# A minibinder against an Acidobacteriota phosphatase-domain protein

The target was a protein containing a tyrosine-specific phosphatase domain, from an unclassified member of the Acidobacteriota. Its site comprised a strand (A48 to W51), the preceding loop (P43 to E47) and a helix bearing I63, R66, L67, A70, F71, E74 and E78.

Target sequence: MSFDRVTELVWVGSRVASRDDYRRLCAQGIRACVDMKQEGADPWAFEAFLWLPTPDHEPPTEIHLRLGVAFLRECEAEGLPVFVTCQAGVGRSPTLVLAHLLSGRFREAGVQTALEFLRARRPLVRPSPGQIEAARRAASGLGETSPSLDPVAPGTS

Starting binder, 64 residues: MVIIYKEKDFLILTMEDDEGNRMILRLRRRRRRRRDDDDDDDAYRYLLLFIIKRFGFKVEIVKN

Computed backbone of the complex, before any changes:
Amino acid sequence: MSFDRVTELVWVGSRVASRDDYRRLCAQGIRACVDMKQEGADPWAFEAFLWLPTPDHEPPTEIHLRLGVAFLRECEAEGLPVFVTCQAGVGRSPTLVLAHLLSGRFREAGVQTALEFLRARRPLVRPSPGQIEAARRAASGLGETSPSLDPVAPGTS
Amino acid sequence: MVIIYKEKDFLILTMEDDEGNRMILRLRRRRRRRRDDDDDDDAYRYLLLFIIKRFGFKVEIVKN
Repeated sequence: MSFDRVTELVWVGSRVASRDDYRRLCAQGIRACVDMKQEGADPWAFEAFLWLPTPDHEPPTEIHLRLGVAFLRECEAEGLPVFVTCQAGVGRSPTLVLAHLLSGRFREAGVQTALEFLRARRPLVRPSPGQIEAARRAASGLGETSPSLDPVAPGTS
Repeated sequence: MVIIYKEKDFLILTMEDDEGNRMILRLRRRRRRRRDDDDDDDAYRYLLLFIIKRFGFKVEIVKN
């Protein structure tokens, strides 16, 4: 099992396959998890757990990416460290993290810069071109909708 | 289709769209939360608002 910290609260890595793996994540203060494996969810005892079943080697759906980014944003708003995982932590889970980076911190910098940032922190990251494009598309829809004209939303919770 | 229910120490939301995309969200109820309605309502209301904000609308609540 391997895992790497990407931002202050967002981590990415391989499957939580054992109680020892779960305990090592807990030792880092991780309290939430997004699991992207269609082959099976590993929820353990995470305080907040999101399962977005995505077939191996395939792009996550736009709905899953939008849900995943929303979940990561809520974890960040609550100060809750979150682990994004799939089987190897190379494709599916990095795709969600990439979408998250592109929808916020790297909105202006673009895909290549965001992907370089991610790979600098987890060199194993190798999303396919289709996965990268899915992340870009999902982030583009989120990044374009600033909350400027919606009725006053309840705000971040 | 969105279904929300309580199970032991968790609130569980399941979702499946017309294309068969599935999602499960599981939230542990907080340790400091009392078993009064306000704490449970806040967690539940927050989850519901999150879903309404992201998907609009058809939420079915199923009590276990």

The binder's third strand paired with the target strand through backbone hydrogen bonds from I24, R26 and R28, while binder F50, R54 and F55 lay against the target helix. All structures and binding outcomes here were computed with a model, not measured.

## The paired strand and the neighbouring helix

R22S+R26K+F55I gave an interface predicted to be worse than that of the running best, then the starting design. Binder S22 lost arginine's packing on target W51, and K26 lost the hydrogen bonds to the target backbone at P43 and W44. I55 still touched target L67. Lysine has fewer donors than arginine, which may have mattered, but no substitution was isolated.

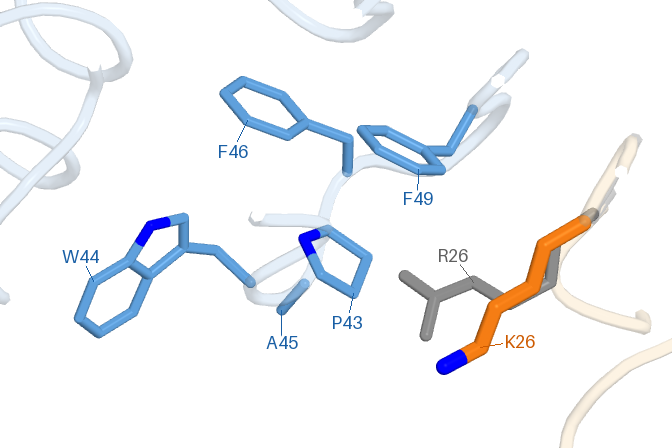
R26K near target P43, W44 and F49, with the old side chain gray, the new one orange and target residues blue. In every panel, a dashed line is a polar contact in that particular model; the discussion ignores those that don't recur across predictions.

R28K+A43P+L48M brought no predicted change from the running best. Binder K28 held on to target E47 but lost the hydrogen bond to A45. The pose shifted, binder P43 reached target E78, and binder M48 found no steady partner. Gains and losses may have cancelled.

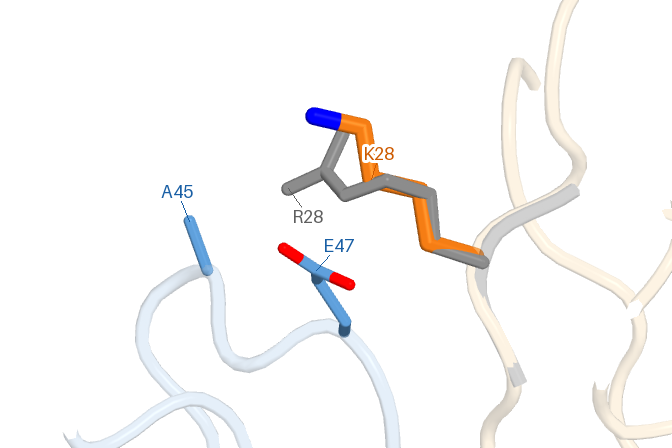
R28K beside target A45 and E47.

When I24V+F50R was compared with the running best, its modelled binding was judged equivalent. Valine, also β-branched, preserved binder position 24's backbone pairing and packing with target W51. Binder R50 added salt bridges to target E74 and E78 without evident benefit, perhaps because exposed ion pairs must compete with water.

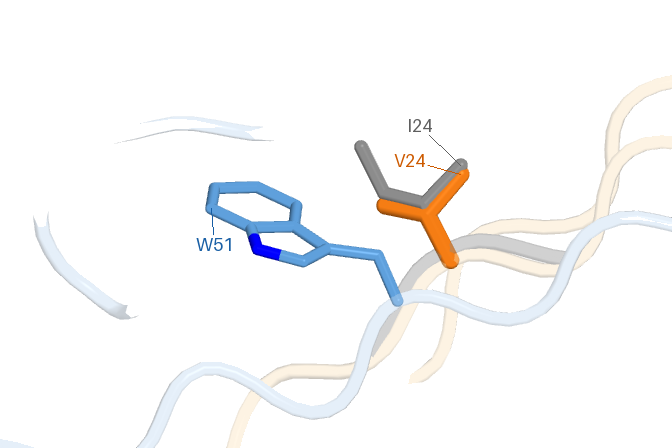
I24V against target W51.

Predicted affinity after L47N+L48M stood above that of the running best, and both substitutions were carried forward. Neither leucine had made steady target contact. Now binder N47 hydrogen-bonded to target E74 and E78, and binder M48 packed on F71 and E74. An amide suits those carboxylates, and methionine can bend around an aromatic ring. Since L48M had made no steady contact earlier, it may have depended on its new neighbour.

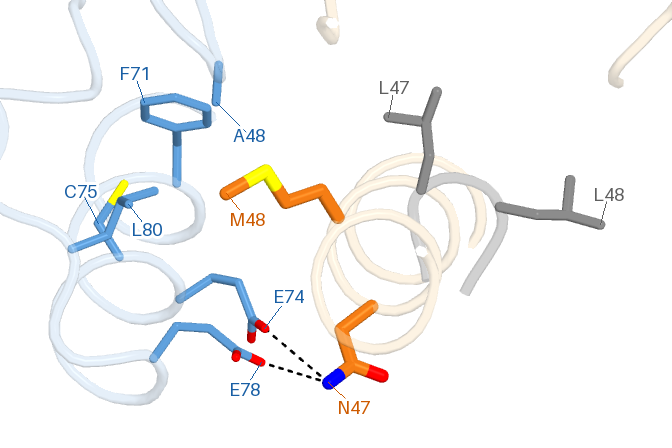
L47N+L48M near target F71, E74 and E78, with the old binder laid onto the new pose.

## Along the binder's third strand

The R22E+M23A variant was predicted to associate with the target less readily than the running best. Binder E22 kept the backbone hydrogen bond to target H64 but no longer packed on W51. Binder M23 had reached target L52, H64 and L67, which alanine only grazed. The lost packing plausibly cost something in this background, despite a new contact between binder F57 and target I63.

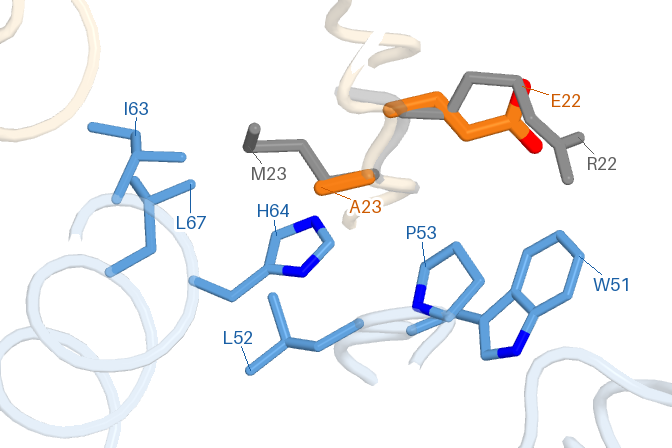
R22E+M23A near target W51, L52, H64 and L67.

For L25K+L27P+N47M, the computed interface was far worse than that of the running best, and the binder could not be placed reliably. Binder L25 had packed on target L50 and F71, L27 on target A48, and N47 had hydrogen-bonded to the glutamates. A charge in a hydrophobic patch, a proline in a paired strand and the loss of an amide were all plausible causes.

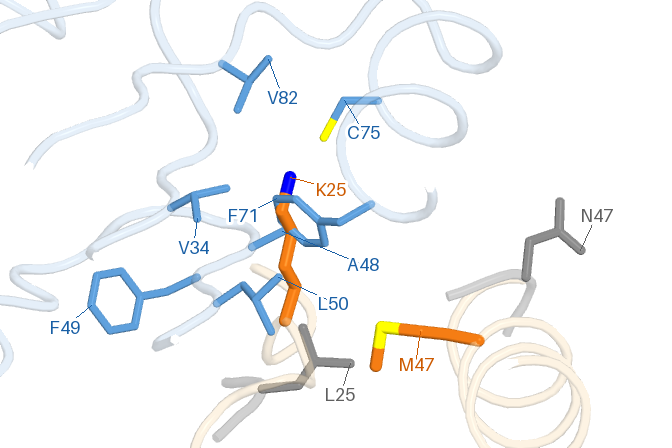
L25K and N47M near target L50, F71 and C75, with the variant laid onto the earlier design's pose.

M23S+R26M was a large predicted regression from the running best. Binder S23 hardly reached the target L52, H64 and L67 that methionine had covered. M26 kept the backbone pairing with target F49 and packed on it, but gave up P43 and the W44 hydrogen bond. Binder R28 rearranged to bond with that loop, apparently without making up the difference.

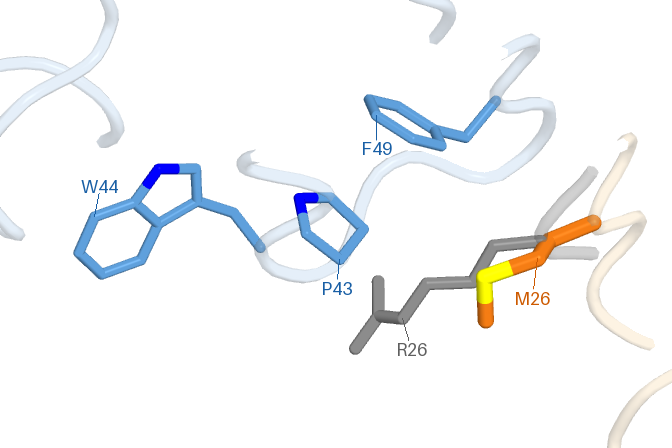
R26M beside target P43, W44 and F49.

The modelled binding of N21L+R22D was judged far worse than that of the running best. Binder L21 lost asparagine's contact with target I63, and D22 lost the packing on W51. Binder M15 and M23 also came away from target L67. Aspartate tends to suit strands poorly, so this end may have loosened, though N21L could equally have contributed.

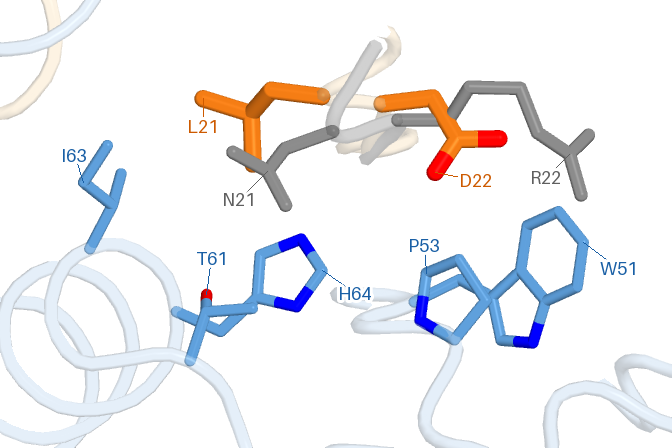
N21L+R22D near target W51, T61, I63 and H64.

## The helix-to-helix face

Predicted affinity after I51W+F55Y stood below that of the running best. Binder W51 still packed on target A70 and added a hydrogen bond to E74, while Y55 retained phenylalanine's contacts with I63, R66 and L67. Only binder M15's contact with target L67 disappeared. The contacts explained little, although the extra bulk may have crowded the helices.

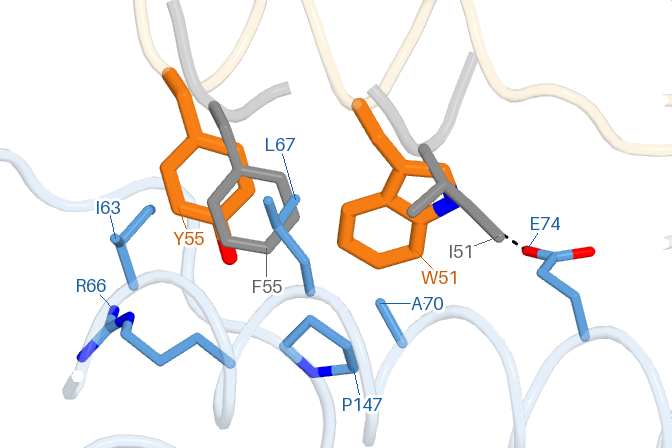
I51W+F55Y facing target I63, R66, L67, A70 and E74.

Y44I+L49I+F55E was expected to associate more readily than the running best, and took its place. Binder E55 gave up target L67 but kept I63 and turned packing on R66 into a salt bridge. Binder I44 touched target E74 as well as E78, while I49, like the leucine before it, had no steady partner. Binder M48 gained target A70, and F57 gained I63. The charge pairing was an attractive explanation, but it was not tested alone.

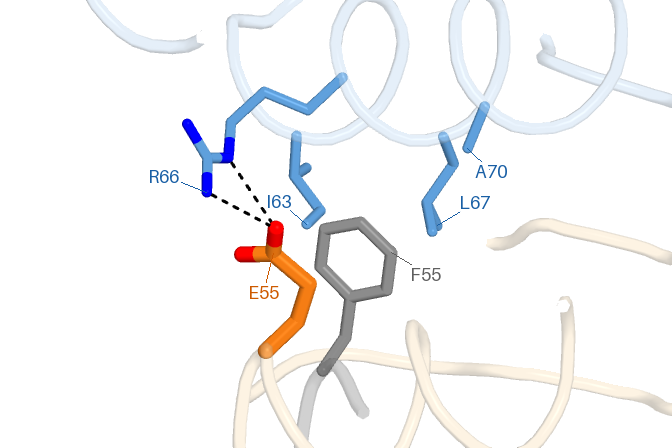
F55E near target I63, R66, L67 and A70.

The interface with I51V+I52L was predicted to be better than that of the running best, so both substitutions were kept. Binder V51 stayed on target A70 while letting go of L149, and binder L52 packed on target L67, which isoleucine had only brushed. Binder I44 lost E78. Leucine's branch lies farther from the backbone, and it may have covered the surface that F55E had vacated.

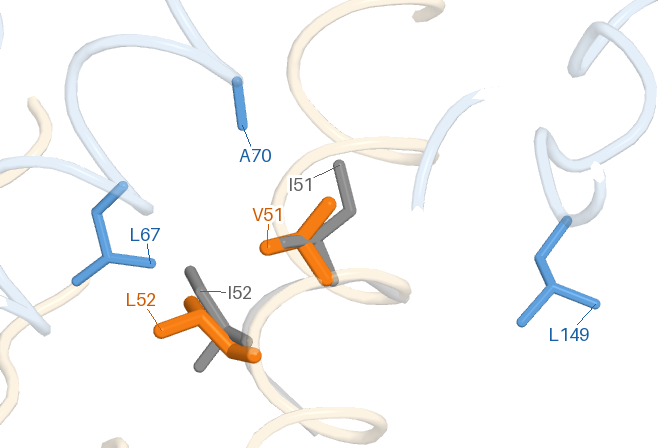
I51V+I52L beside target L67, A70 and L149.

With F50M+F57I, the prediction was a large regression from the running best. Binder position 50 made no steady target contact either way, while loop residue 57 moved from target I63 to L67. Binder I44 lost target F71, and M48 traded A70 for E74. Those distant changes suggested that one or both phenylalanines had helped seat the helix.

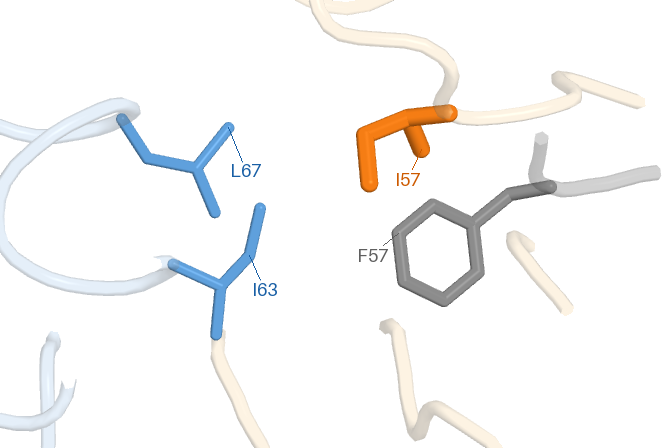
F57I near target I63 and L67.

## Around binder M23 and the start of the binder helix

The M23A+A43P+R45Y variant was judged equivalent to the running best in modelled binding. Binder A23 gave up methionine's packing on target L50, L52 and L67, and R22 left target W51. Binder P43 touched target E78 as alanine had, and position 45 stayed clear of the target. The contacts did not explain why these losses were tolerated.

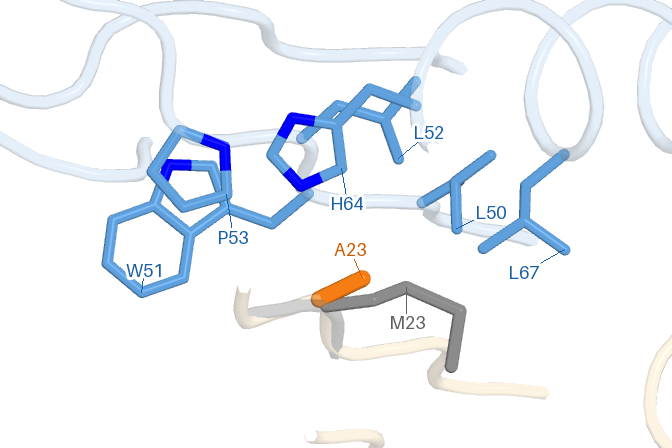
M23A near target L50, L52, H64 and L67.

R22E+M23A was then tried again, and its predicted affinity stood level with that of the running best. As before, binder E22 lost target W51 while keeping the backbone bond to H64, and A23 made only glancing contacts. The same pair had been unfavorable earlier, so the remodelled binder helix may have reduced the dependence on these side chains.

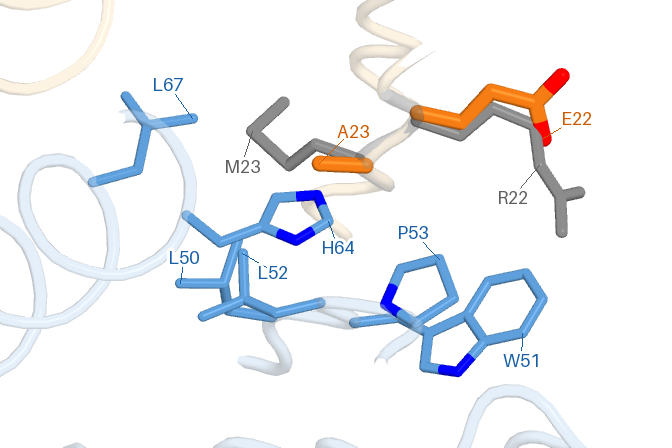
R22E+M23A beside target L50, W51, L52, H64 and L67.

A43P+Y46K was predicted to associate about as readily as the running best. Binder P43 again touched target E78, while K46 lost tyrosine's packing on P154. Binder N47 exchanged its hydrogen bond to target E74 for one to the A70 backbone, and N21 left T61. The P154 contact thus seemed dispensable.

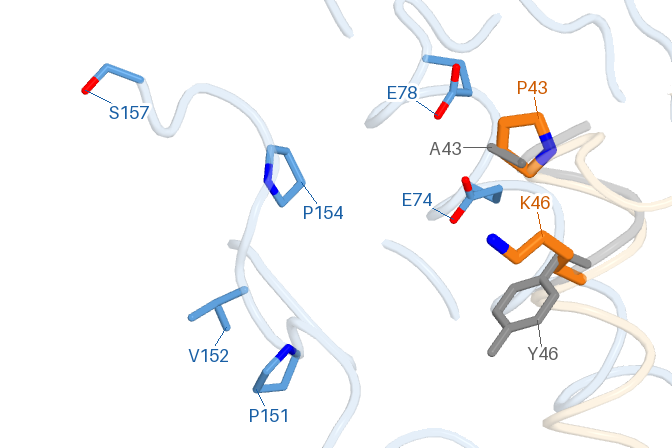
A43P+Y46K near target E74, E78 and P154.

## The patch from target I63 to F71

For L52E+F57L, the computed interface was far worse than that of the running best. Binder E52 lost leucine's contact with target L67, and L57 lost phenylalanine's with I63. The pose shifted, and binder I44, N47 and M48 each lost a contact with the target helix. A carboxylate is a poor partner for leucine, though the missing aromatic ring may also have mattered.

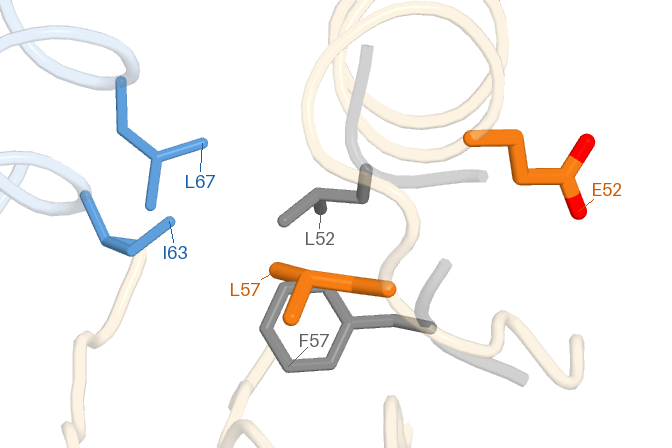
L52E+F57L near target I63 and L67.

L25A+I44V+F50I marked a large predicted regression from the running best. Binder A25 no longer packed on target L50 and F71, and V44 lost F71 and E74. Position 50 remained without steady target contact. In the shifted pose, binder L27 reached target F71 and R30 paired with E78. Shortening both side chains around F71 probably left a gap, although F50I could not be excluded.

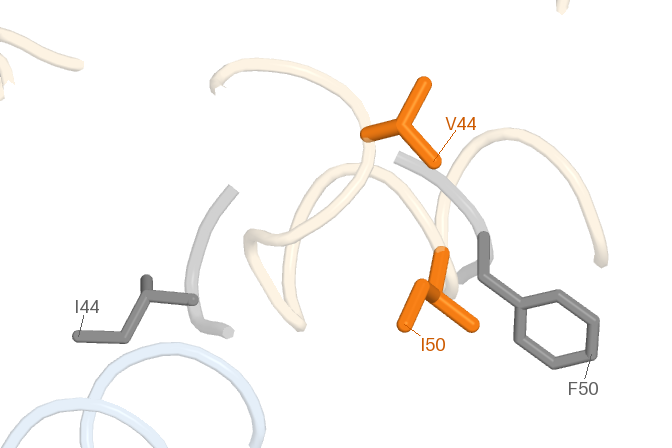
I44V and F50I, with the old binder laid onto the new pose and no target residue close enough to draw.

## What this target wants

The best design overall carried Y44I+L47N+L48M+L49I+I51V+I52L+F55E, all in the binder helix. It was predicted to bind far better than the start, with a confidently modelled interface.

Final binder: MVIIYKEKDFLILTMEDDEGNRMILRLRRRRRRRRDDDDDDDAIRYNMIFVLKREGFKVEIVKN

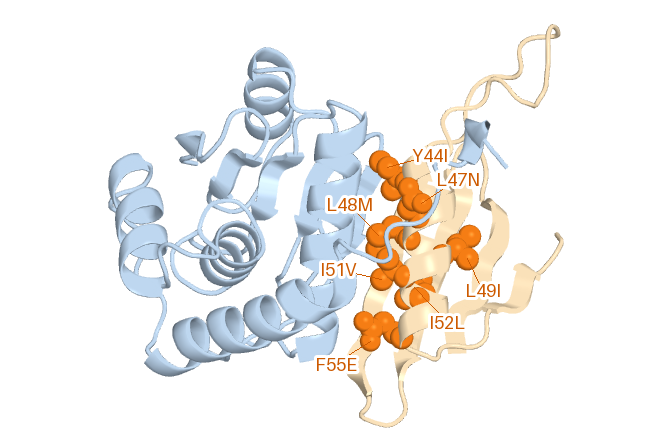
The final complex, with the target pale blue, the binder pale orange and side chains that differ from the start as orange spheres.

The predictions favored a binder strand paired with target E47, F49 and W51, with leucine at binder position 25 covering target L50 and F71, and arginine at 26 bonding to the loop backbone. Alongside it, they favored fitted hydrophobic side chains: binder I44 and M48 on target F71, V51 on A70, L52 on L67 and F57 on I63. Polar partners belonged by the charged residues, with binder N47 near target E74 and E55 opposite R66.

Binder positions 24, 28, 43, 45 and 46 accepted the substitutions tried, as did E22 and A23 once the helix had changed. The predictions argued against charge at 25 or 52, shortening 25, proline in the paired strand, extra bulk at 51, and replacing R26 or F57. Every variant combined substitutions, so these single-position preferences remained inferences.